# Fitting an antibody to the helices of SE_1565

How can an antibody cover exposed hydrophobic side chains while accommodating the charges between them? That is the problem posed by this site on the UPF0435 protein SE_1565 from Staphylococcus epidermidis, where helices and a connecting loop mix oily and polar groups.

Target sequence: MSLSNEEMISNIRQKLNIVNQALLNPEKFKSTPHQDISEIYEFVMSKDSFSPSEVTAIADHLGQLRQDMED

Starting antibody Fv: VH: EVQLVESGGGVVQPGRSLRLSCAASEFNFSSYNMHWVRQAPGKGLEWVALIFAVESIKYYADSVKGRFTISRDNSKNTLYLQMNSLRAEDTAVYYCARDGYDDGRKIRPMAVWGQGTTVTVSS VL: EIVMTQSPAFMSATPGDKVNISCKASQDIGRFVNWYQQKPGEAAIFIIQESNKLLPGISPRFSGSGYGTDFTLTINNIESEDAAYYFCLQDLLFPLTFGGGTKVEIK

Co-folded model of the target and the binder:
């Protein structure tokens, strides 16, 4: 069965060893289109390691996709 | 054997546009990050742009932001560089390049290069 | 932006010499430096990964060293075929930046 957005974000965060959990809080991706998250997830899970610049790029992009939880 | 072939270079006047293409073969194009790098006559290398395998992730050098757009068409195994508002200082050989990986899957940035296409911006 | 400063900009060497090319980063980049060789009229070739890892197929006369801000490419027993531009590249942070290059001639 397919993973939820929150599960995919949690797995990405763990795989990339992202320490700042506020940056990629899985709860903020509930309404993001599943395809947008899953394409990043598949890319991240297909590789064993990442350069620091790659980690920054993936994190920045996910940050652009996350929901604004102000409401 | 991995091949990258650039095309679309030429002589154009300042303020005009060009689109460069890079035809890729002998590898799974959609799985790789791709770059453009340029070299002005008699000068060093300048990194220009990167597009990830996830094509929504793009980065640019400050010198080209707002004027150049990197893109890819995975169905055609082709990388593009749309160059608008060209200036004399954009005159260079433009190379496309692909990332690679070692046996431990650590990145080899810009491990494979094409032979380049020449852009001359002149009145 | 991380500035990579290469020195010297130009050198002339005699066959058999040992040549050192310096690359200094404007901030600590760990081991995230790569080296490329570009012969006249040709595209660059990747030679050294992560400061000191020689690519398969590259002559063992080439070696790399350094960590943090100071890096060196060394060419032992230099030969005429080594005449080229040499560039360092940092891949720690975007934008990716090359050093200014070192032109090596063989006399």
């Amino acid at each position: 069965m397919s993973l939820s957005n929150e599960e995919m974000i949690s797995n990405i965060r763990q795989k990339l060893n992202i320490v700042n959990q506020a940056l990629l809080n899985p709860e903020k991706f509930k309404s993001t289109p599943h395809q947008d998250i899953s394409e990043i997830y598949e890319f991240v899970m297909s590789k064993d390691s990442f350069s620091p610049s790659e980690v920054t790029a993936i994190a920045d992009h996910l940050g652009q996709l996350r929901q604004d939880m102000e409401d | 054997e991995v091949q990258l072939v650039e095309s679309g270079g030429g002589v154009v006047q300042p303020g005009r546009s060009l689109r460069l293409s890079c035809a890729a073969s002998e590898f799974n194009f959609s799985s790789y990050n791709m770059h453009w790098v340029r070299q002005a006559p008699g000068k060093g290398l300048e990194w220009v742009a990167l597009i990830f395998a996830v094509e929504s992730i793009k980065y640019y050098a400050d010198s080209v932001k707002g004027r150049f757009t990197i893109s890819r068409d995975n169905s055609k195994n082709t990388l593009y560089l749309q160059m608008n508002s060209l200036r004399a200082e954009d005159t260079a050989v433009y190379y496309c390049a692909r990332d690679g990986y070692d046996d431990g899957r650590k990145i080899r940035p810009m491990a494979v290069w094409g032979q380049g296409t020449t852009v001359t911006v002149s009145s | 932006e991380i500035v990579m400063t290469q020195s010297p900009a130009f050198m002339s060497a005699t066959p058999g010499d040992k040549v050192n090319i310096s690359c200094k980063a404007s901030q600590d980049i760990g081991r995230f430096v790569n080296w490329y060789q570009q012969k006249p009229g040709e595209a660059a070739i990747f030679i050294i990964q992560e400061s000191n890892k020689l690519l398969p197929g590259i002559s063992p006369r080439f070696s790399g060293s350094g960590y943090g801000t100071d890096f060196t490419l060394t060419i032992n027993n230099i030969e005429s075929e080594d005449a080229a531009y040499y560039f360092c590249l940092q891949d720690l942070l975007f934008p990716l930046t090359f050093g200014g290059g070192t032109k090596v001639e063989i006399k």

All structures and binding outcomes here come from computational prediction, not from experiments. Residues marked VH or VL belong to the antibody, unmarked ones to the target, and numbering runs sequentially along each chain. Each variant is built on and compared with the incumbent, the best design so far.

## CDR-H2 and the helical face

What happens with VH I57V, which shortens a CDR-H2 side chain by one carbon?

Result: The variant underperforms in silico. Isoleucine rests against H61, whereas valine yields no reliable binding pose. The extra carbon may be needed to reach that ring.

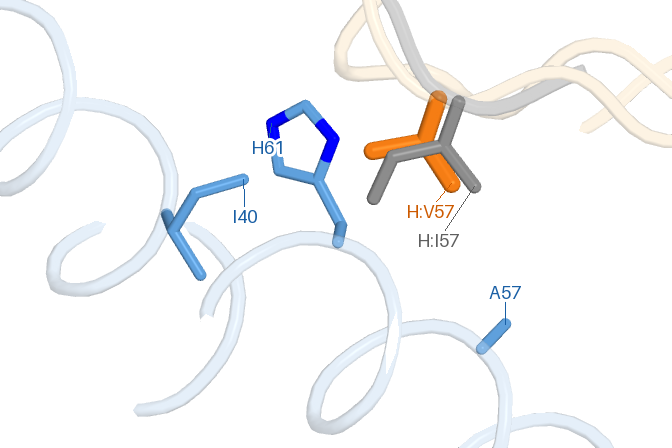
VH I57V near I40, A57 and H61, with the old side chain gray, the new one orange and the target's residues blue. Throughout, dashed lines are the polar contacts of just the one model drawn; only those that persist from model to model count as bonds in the text.

How does VH F52Y, adding a hydroxyl in the same loop, fare?

Result: It comes out behind in the prediction. Phenylalanine lies against F43, E54 and A57, but the tyrosine variant cannot be placed with confidence. Perhaps this snug spot cannot accommodate a polar tip.

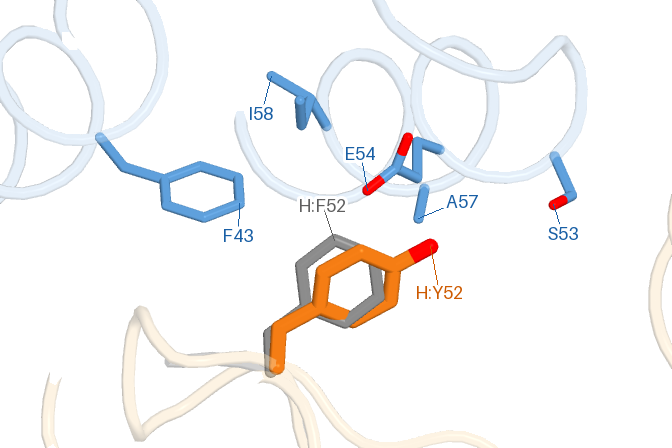
VH F52Y laid onto the earlier design's pose, near F43, E54, A57 and I58.

What about a polar amide, VH I57Q?

Result: The prediction is about level, and the incumbent stays. The antibody adopts a different pose, with glutamine grazing R13 and Q21 instead of lying on H61. The tie therefore says little about whether glutamine suits the original site.

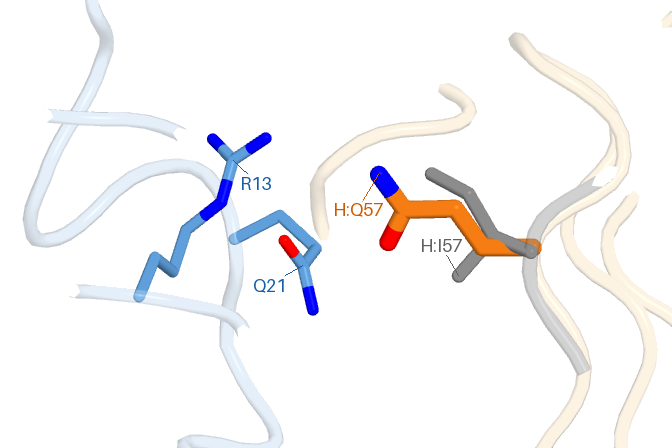
VH I57Q near R13 and Q21, with the old binder laid onto the new pose.

## Around the target's loop and E54

What follows from VH R108F, trading charge for an aromatic ring in CDR-H3?

Result: This variant outperforms in silico and becomes the incumbent. Neither side chain touches the target consistently. Elsewhere, VH N33 gains contact with F43, while VH Y101 loses its hydrogen bond to K47 and VH R105 stops packing against D48. The benefit may be indirect, through the shape of CDR-H3.

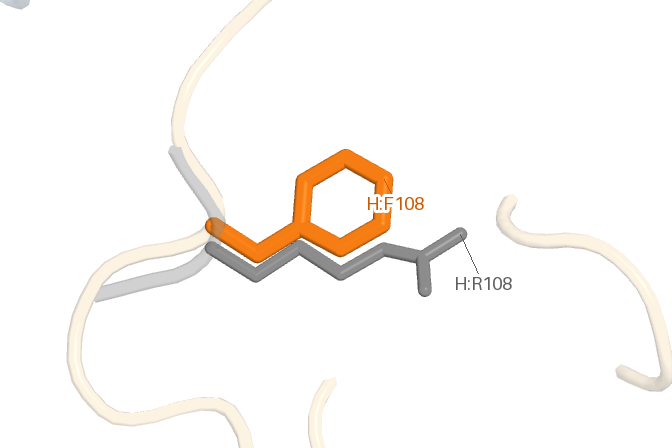
VH R108F, with no target residue close enough to draw.

How does the design respond to VH N33H in CDR-H1?

Result: The edit comes out behind in the prediction. Like asparagine, histidine touches F43 and hydrogen-bonds to E54. It also packs against E54, and VH D99 no longer sits near that like charge. These changes look favorable, so the contacts leave the setback unexplained.

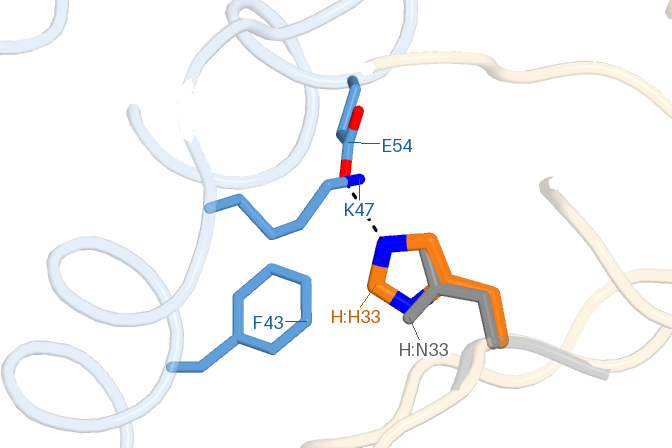
VH N33H beside F43, K47 and E54.

And if both CDR3 loops give up an aspartate, in VH D99Y/VL D91S?

Result: The pair underperforms by a wide margin in silico. VH D99 lies close to E54, a possible repulsion, and VL D91 forms a hydrogen bond with S53 involving the backbone. The variant has no dependable pose, and either edit could be responsible.

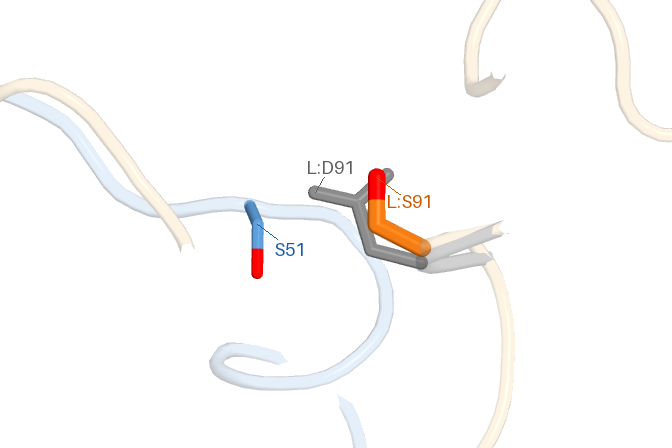
VL D91S near S51, with the variant laid onto the earlier design's pose.

## The flanks at H61 and P52

What does an added charge in CDR-H2, VH S56D, do?

Result: In the prediction, it falls behind. Serine hydrogen-bonds to H61, while aspartate merely leans on it, and VH V54 loses contact with E39. A carboxylate may be unwelcome so near that glutamate.

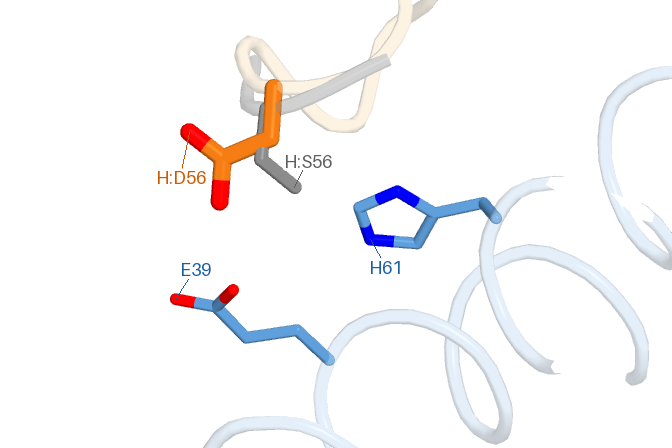
VH S56D near E39 and H61.

How does a larger ring in CDR-L1, VL F32W, compare?

Result: It comes out ahead in the prediction and is carried forward. Phenylalanine packs against P52, and tryptophan covers S51 as well. Proline rings sit well on aromatic faces, and the broader indole probably buries more of this surface.

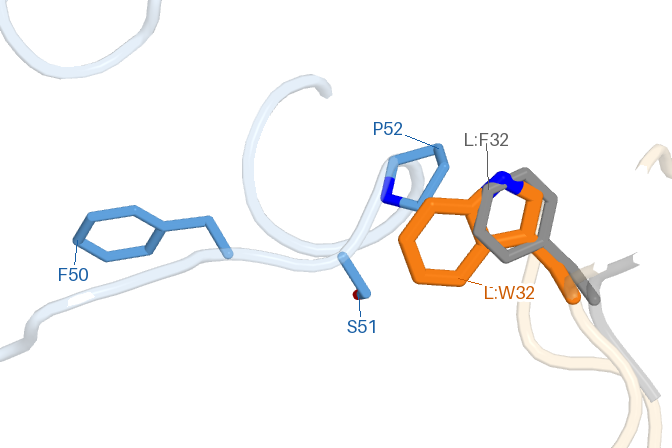
VL F32W beside F50, S51 and P52.

What comes of enlarging two CDR-H2 residues with VH V54H/Y59W?

Result: The variant underperforms in silico. Histidine keeps valine's contacts with E39 and I40 but loses F43. Tryptophan keeps tyrosine's contact with A57 and adds D60. VH I57 also reaches A57, but VH N33 leaves F43 and the bond from VH S56 to H61 disappears. Those losses may outweigh the gains, though neither edit is tested alone.

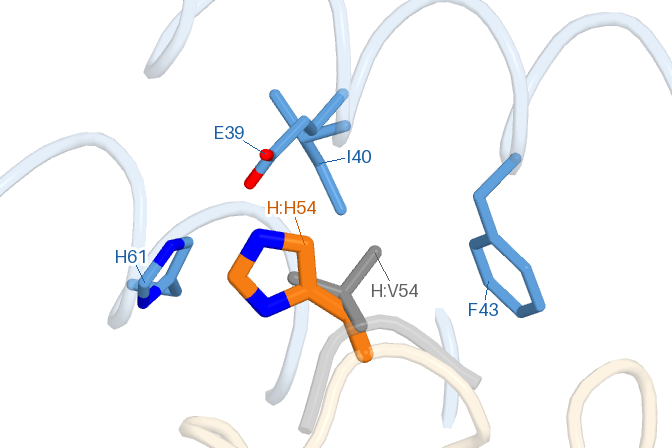
VH V54H near E39, I40, F43 and H61.

What if a small polar residue is used, as in VH F52S?

Result: The prediction puts it far behind. In the incumbent, phenylalanine spans F43, E54, A57 and I58, whereas serine makes no lasting contact. VL D91 gains a backbone-to-backbone hydrogen bond with S53, which apparently cannot replace the ring. Taken with the tyrosine variant, this suggests a need for nonpolar bulk of the right size.

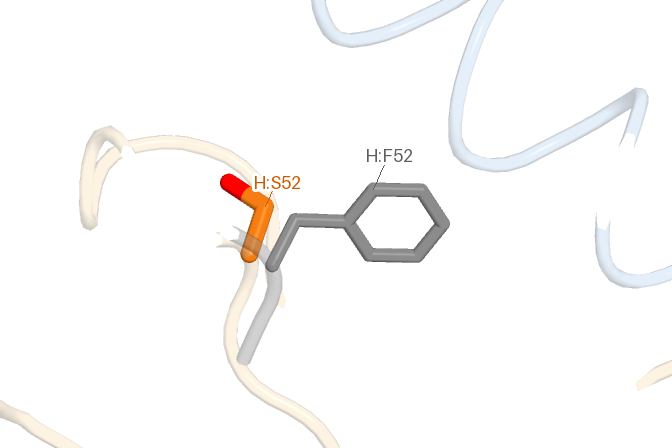
VH F52S, with the old binder laid onto the new pose and no target residue close enough to draw.

How does an imidazole ring do in VH I57H?

Result: It underperforms heavily in silico. Isoleucine's packing against H61 gives way to an uncertain pose. Of the residues tried here, only isoleucine clearly holds the original arrangement, suggesting that both length and aliphatic character matter.

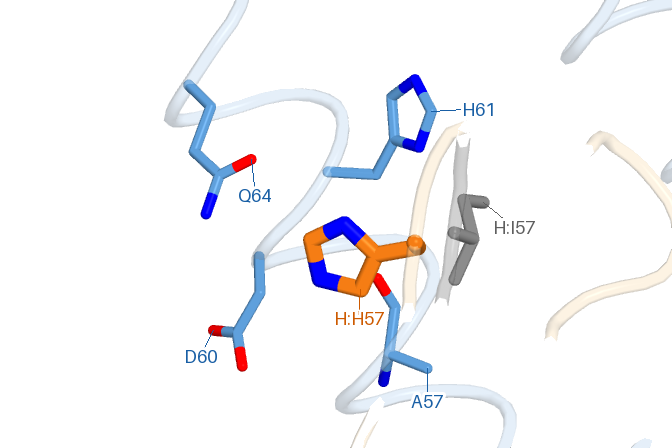
VH I57H near A57, D60, H61 and Q64.

## The S53–E54 patch and surrounding loops

What happens when the CDR-H1 histidine is paired with a CDR-L3 edit, VH N33H/VL L96F?

Result: Together they outperform in silico, giving a new incumbent. Asparagine at this stage touches only F43, while histidine also packs against E54 and hydrogen-bonds to it. Phenylalanine settles onto S53, which leucine only brushes. VH S31 gains a backbone hydrogen bond with K47, and VH K106 a salt bridge with E54. Meanwhile, VH F52 leaves F43, and VL L92 loses its backbone bond to S53.

Better pairing of E54's charge may help. Yet VH N33H alone fell behind earlier, before VL F32W was present, and VL L96F is never isolated, so neither edit can take the credit.

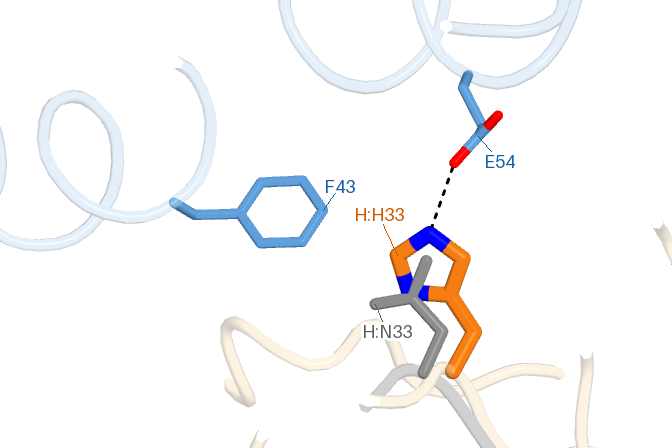
VH N33H beside F43 and E54.

Does exchanging positive residues in CDR-L2, VL K53R, matter?

Result: The two designs are roughly tied in silico, and lysine stays. Neither residue engages the target consistently, which fits the indifference.

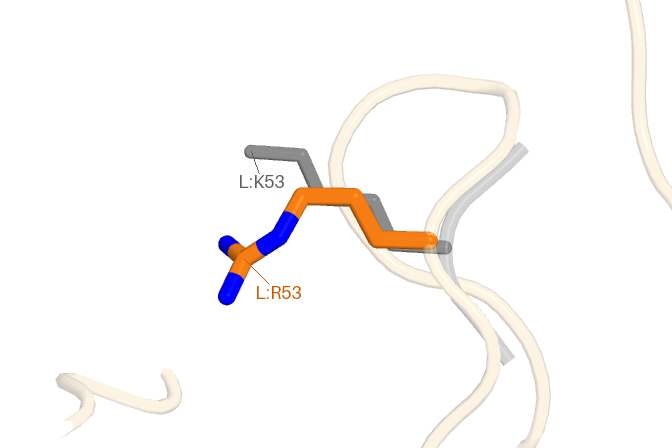
VL K53R, with no target residue within drawing range.

What about moving a branch point in CDR-L3 with VL L93I?

Result: Predicted performance hardly changes, so leucine is kept. Neither isomer holds a contact with the target, although the adjacent VL L92 and VL F94 do in the incumbent.

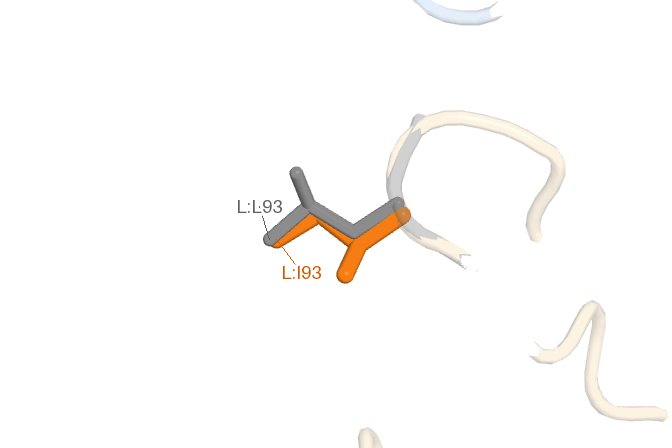
VL L93I, with no target residue near enough to show.

How does a charge near the base of CDR-H3, VH A111D, fare?

Result: It comes out far behind in the prediction. Neither residue has a stable target contact, yet the VH S31 bond to K47 and the VH K106 salt bridge with E54 vanish. VH D99 also parts from E54. Aspartate may disturb the loop's support and shift its contacting residues.

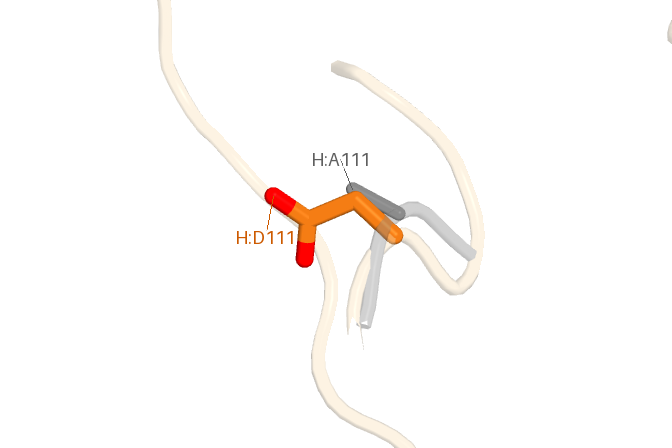
VH A111D, with no target residue close enough to draw.

What does an aromatic ring do in CDR-H1, with VH S31F?

Result: The variant runs about even in silico and is not adopted. The backbone hydrogen bond with K47 survives, as it needs no particular side chain here. The ring adds packing against K47, and VH F52 regains F43, but more contact brings no clear predicted gain.

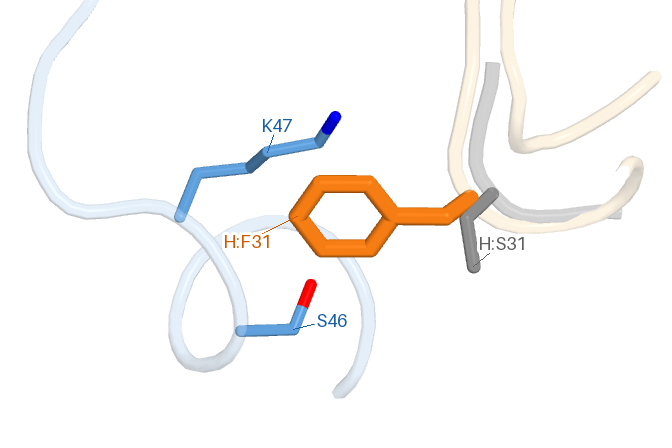
VH S31F beside S46 and K47.

And what of VL F94I, an aliphatic replacement in CDR-L3?

Result: This edit underperforms in silico. Phenylalanine rests on S53, whereas isoleucine only skims S53 and A57. VH I107 gains packing against E54, but the VH S31 bond and VH K106 salt bridge are lost, and VH D99 is no longer near E54. The flat ring may help seat the whole interface.

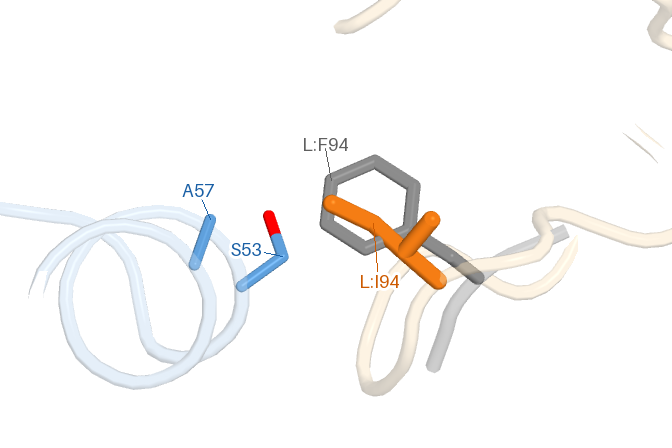
VL F94I near S53 and A57.

## The whole interface

The best design carries VH N33H/R108F and VL F32W/L96F. It comes out far ahead of the start in the prediction, with a confidently modelled interface in which VH F108 now touches S51 and E54.

Its sequence: VH: EVQLVESGGGVVQPGRSLRLSCAASEFNFSSYHMHWVRQAPGKGLEWVALIFAVESIKYYADSVKGRFTISRDNSKNTLYLQMNSLRAEDTAVYYCARDGYDDGRKIFPMAVWGQGTTVTVSS VL: EIVMTQSPAFMSATPGDKVNISCKASQDIGRWVNWYQQKPGEAAIFIIQESNKLLPGISPRFSGSGYGTDFTLTINNIESEDAAYYFCLQDLLFPFTFGGGTKVEIK

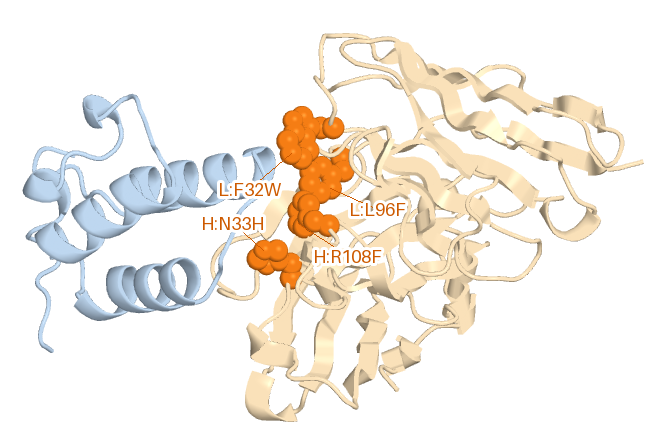
The whole final complex, with the target pale blue, the binder pale orange and side chains that differ from the start as orange spheres.

On the helical face, the predictions favor nonpolar packing: phenylalanine at VH 52 over E54, A57 and I58, and isoleucine at VH 57 against I58 and H61. The best design also keeps compact VH V54 on E39, I40 and F43, and neutral VH S56 hydrogen-bonding to E39 and H61.

Around P52 and S53, they favor aromatic faces, with tryptophan at VL 32 and phenylalanine at VL 94. VL F96 and VH H33 are supported only as a pair. E54 finds polar partners in VH H33 and VH K106, while phenylalanine beats arginine at VH 108.

The predictions discourage shrinking VH 52 or VH 57, adding a hydroxyl to the former or histidine at the latter, and placing aspartate at VH 56 or VH 111. They also caution against replacing VH D99 and VL D91 together, even though VH D99 sits beside a like charge.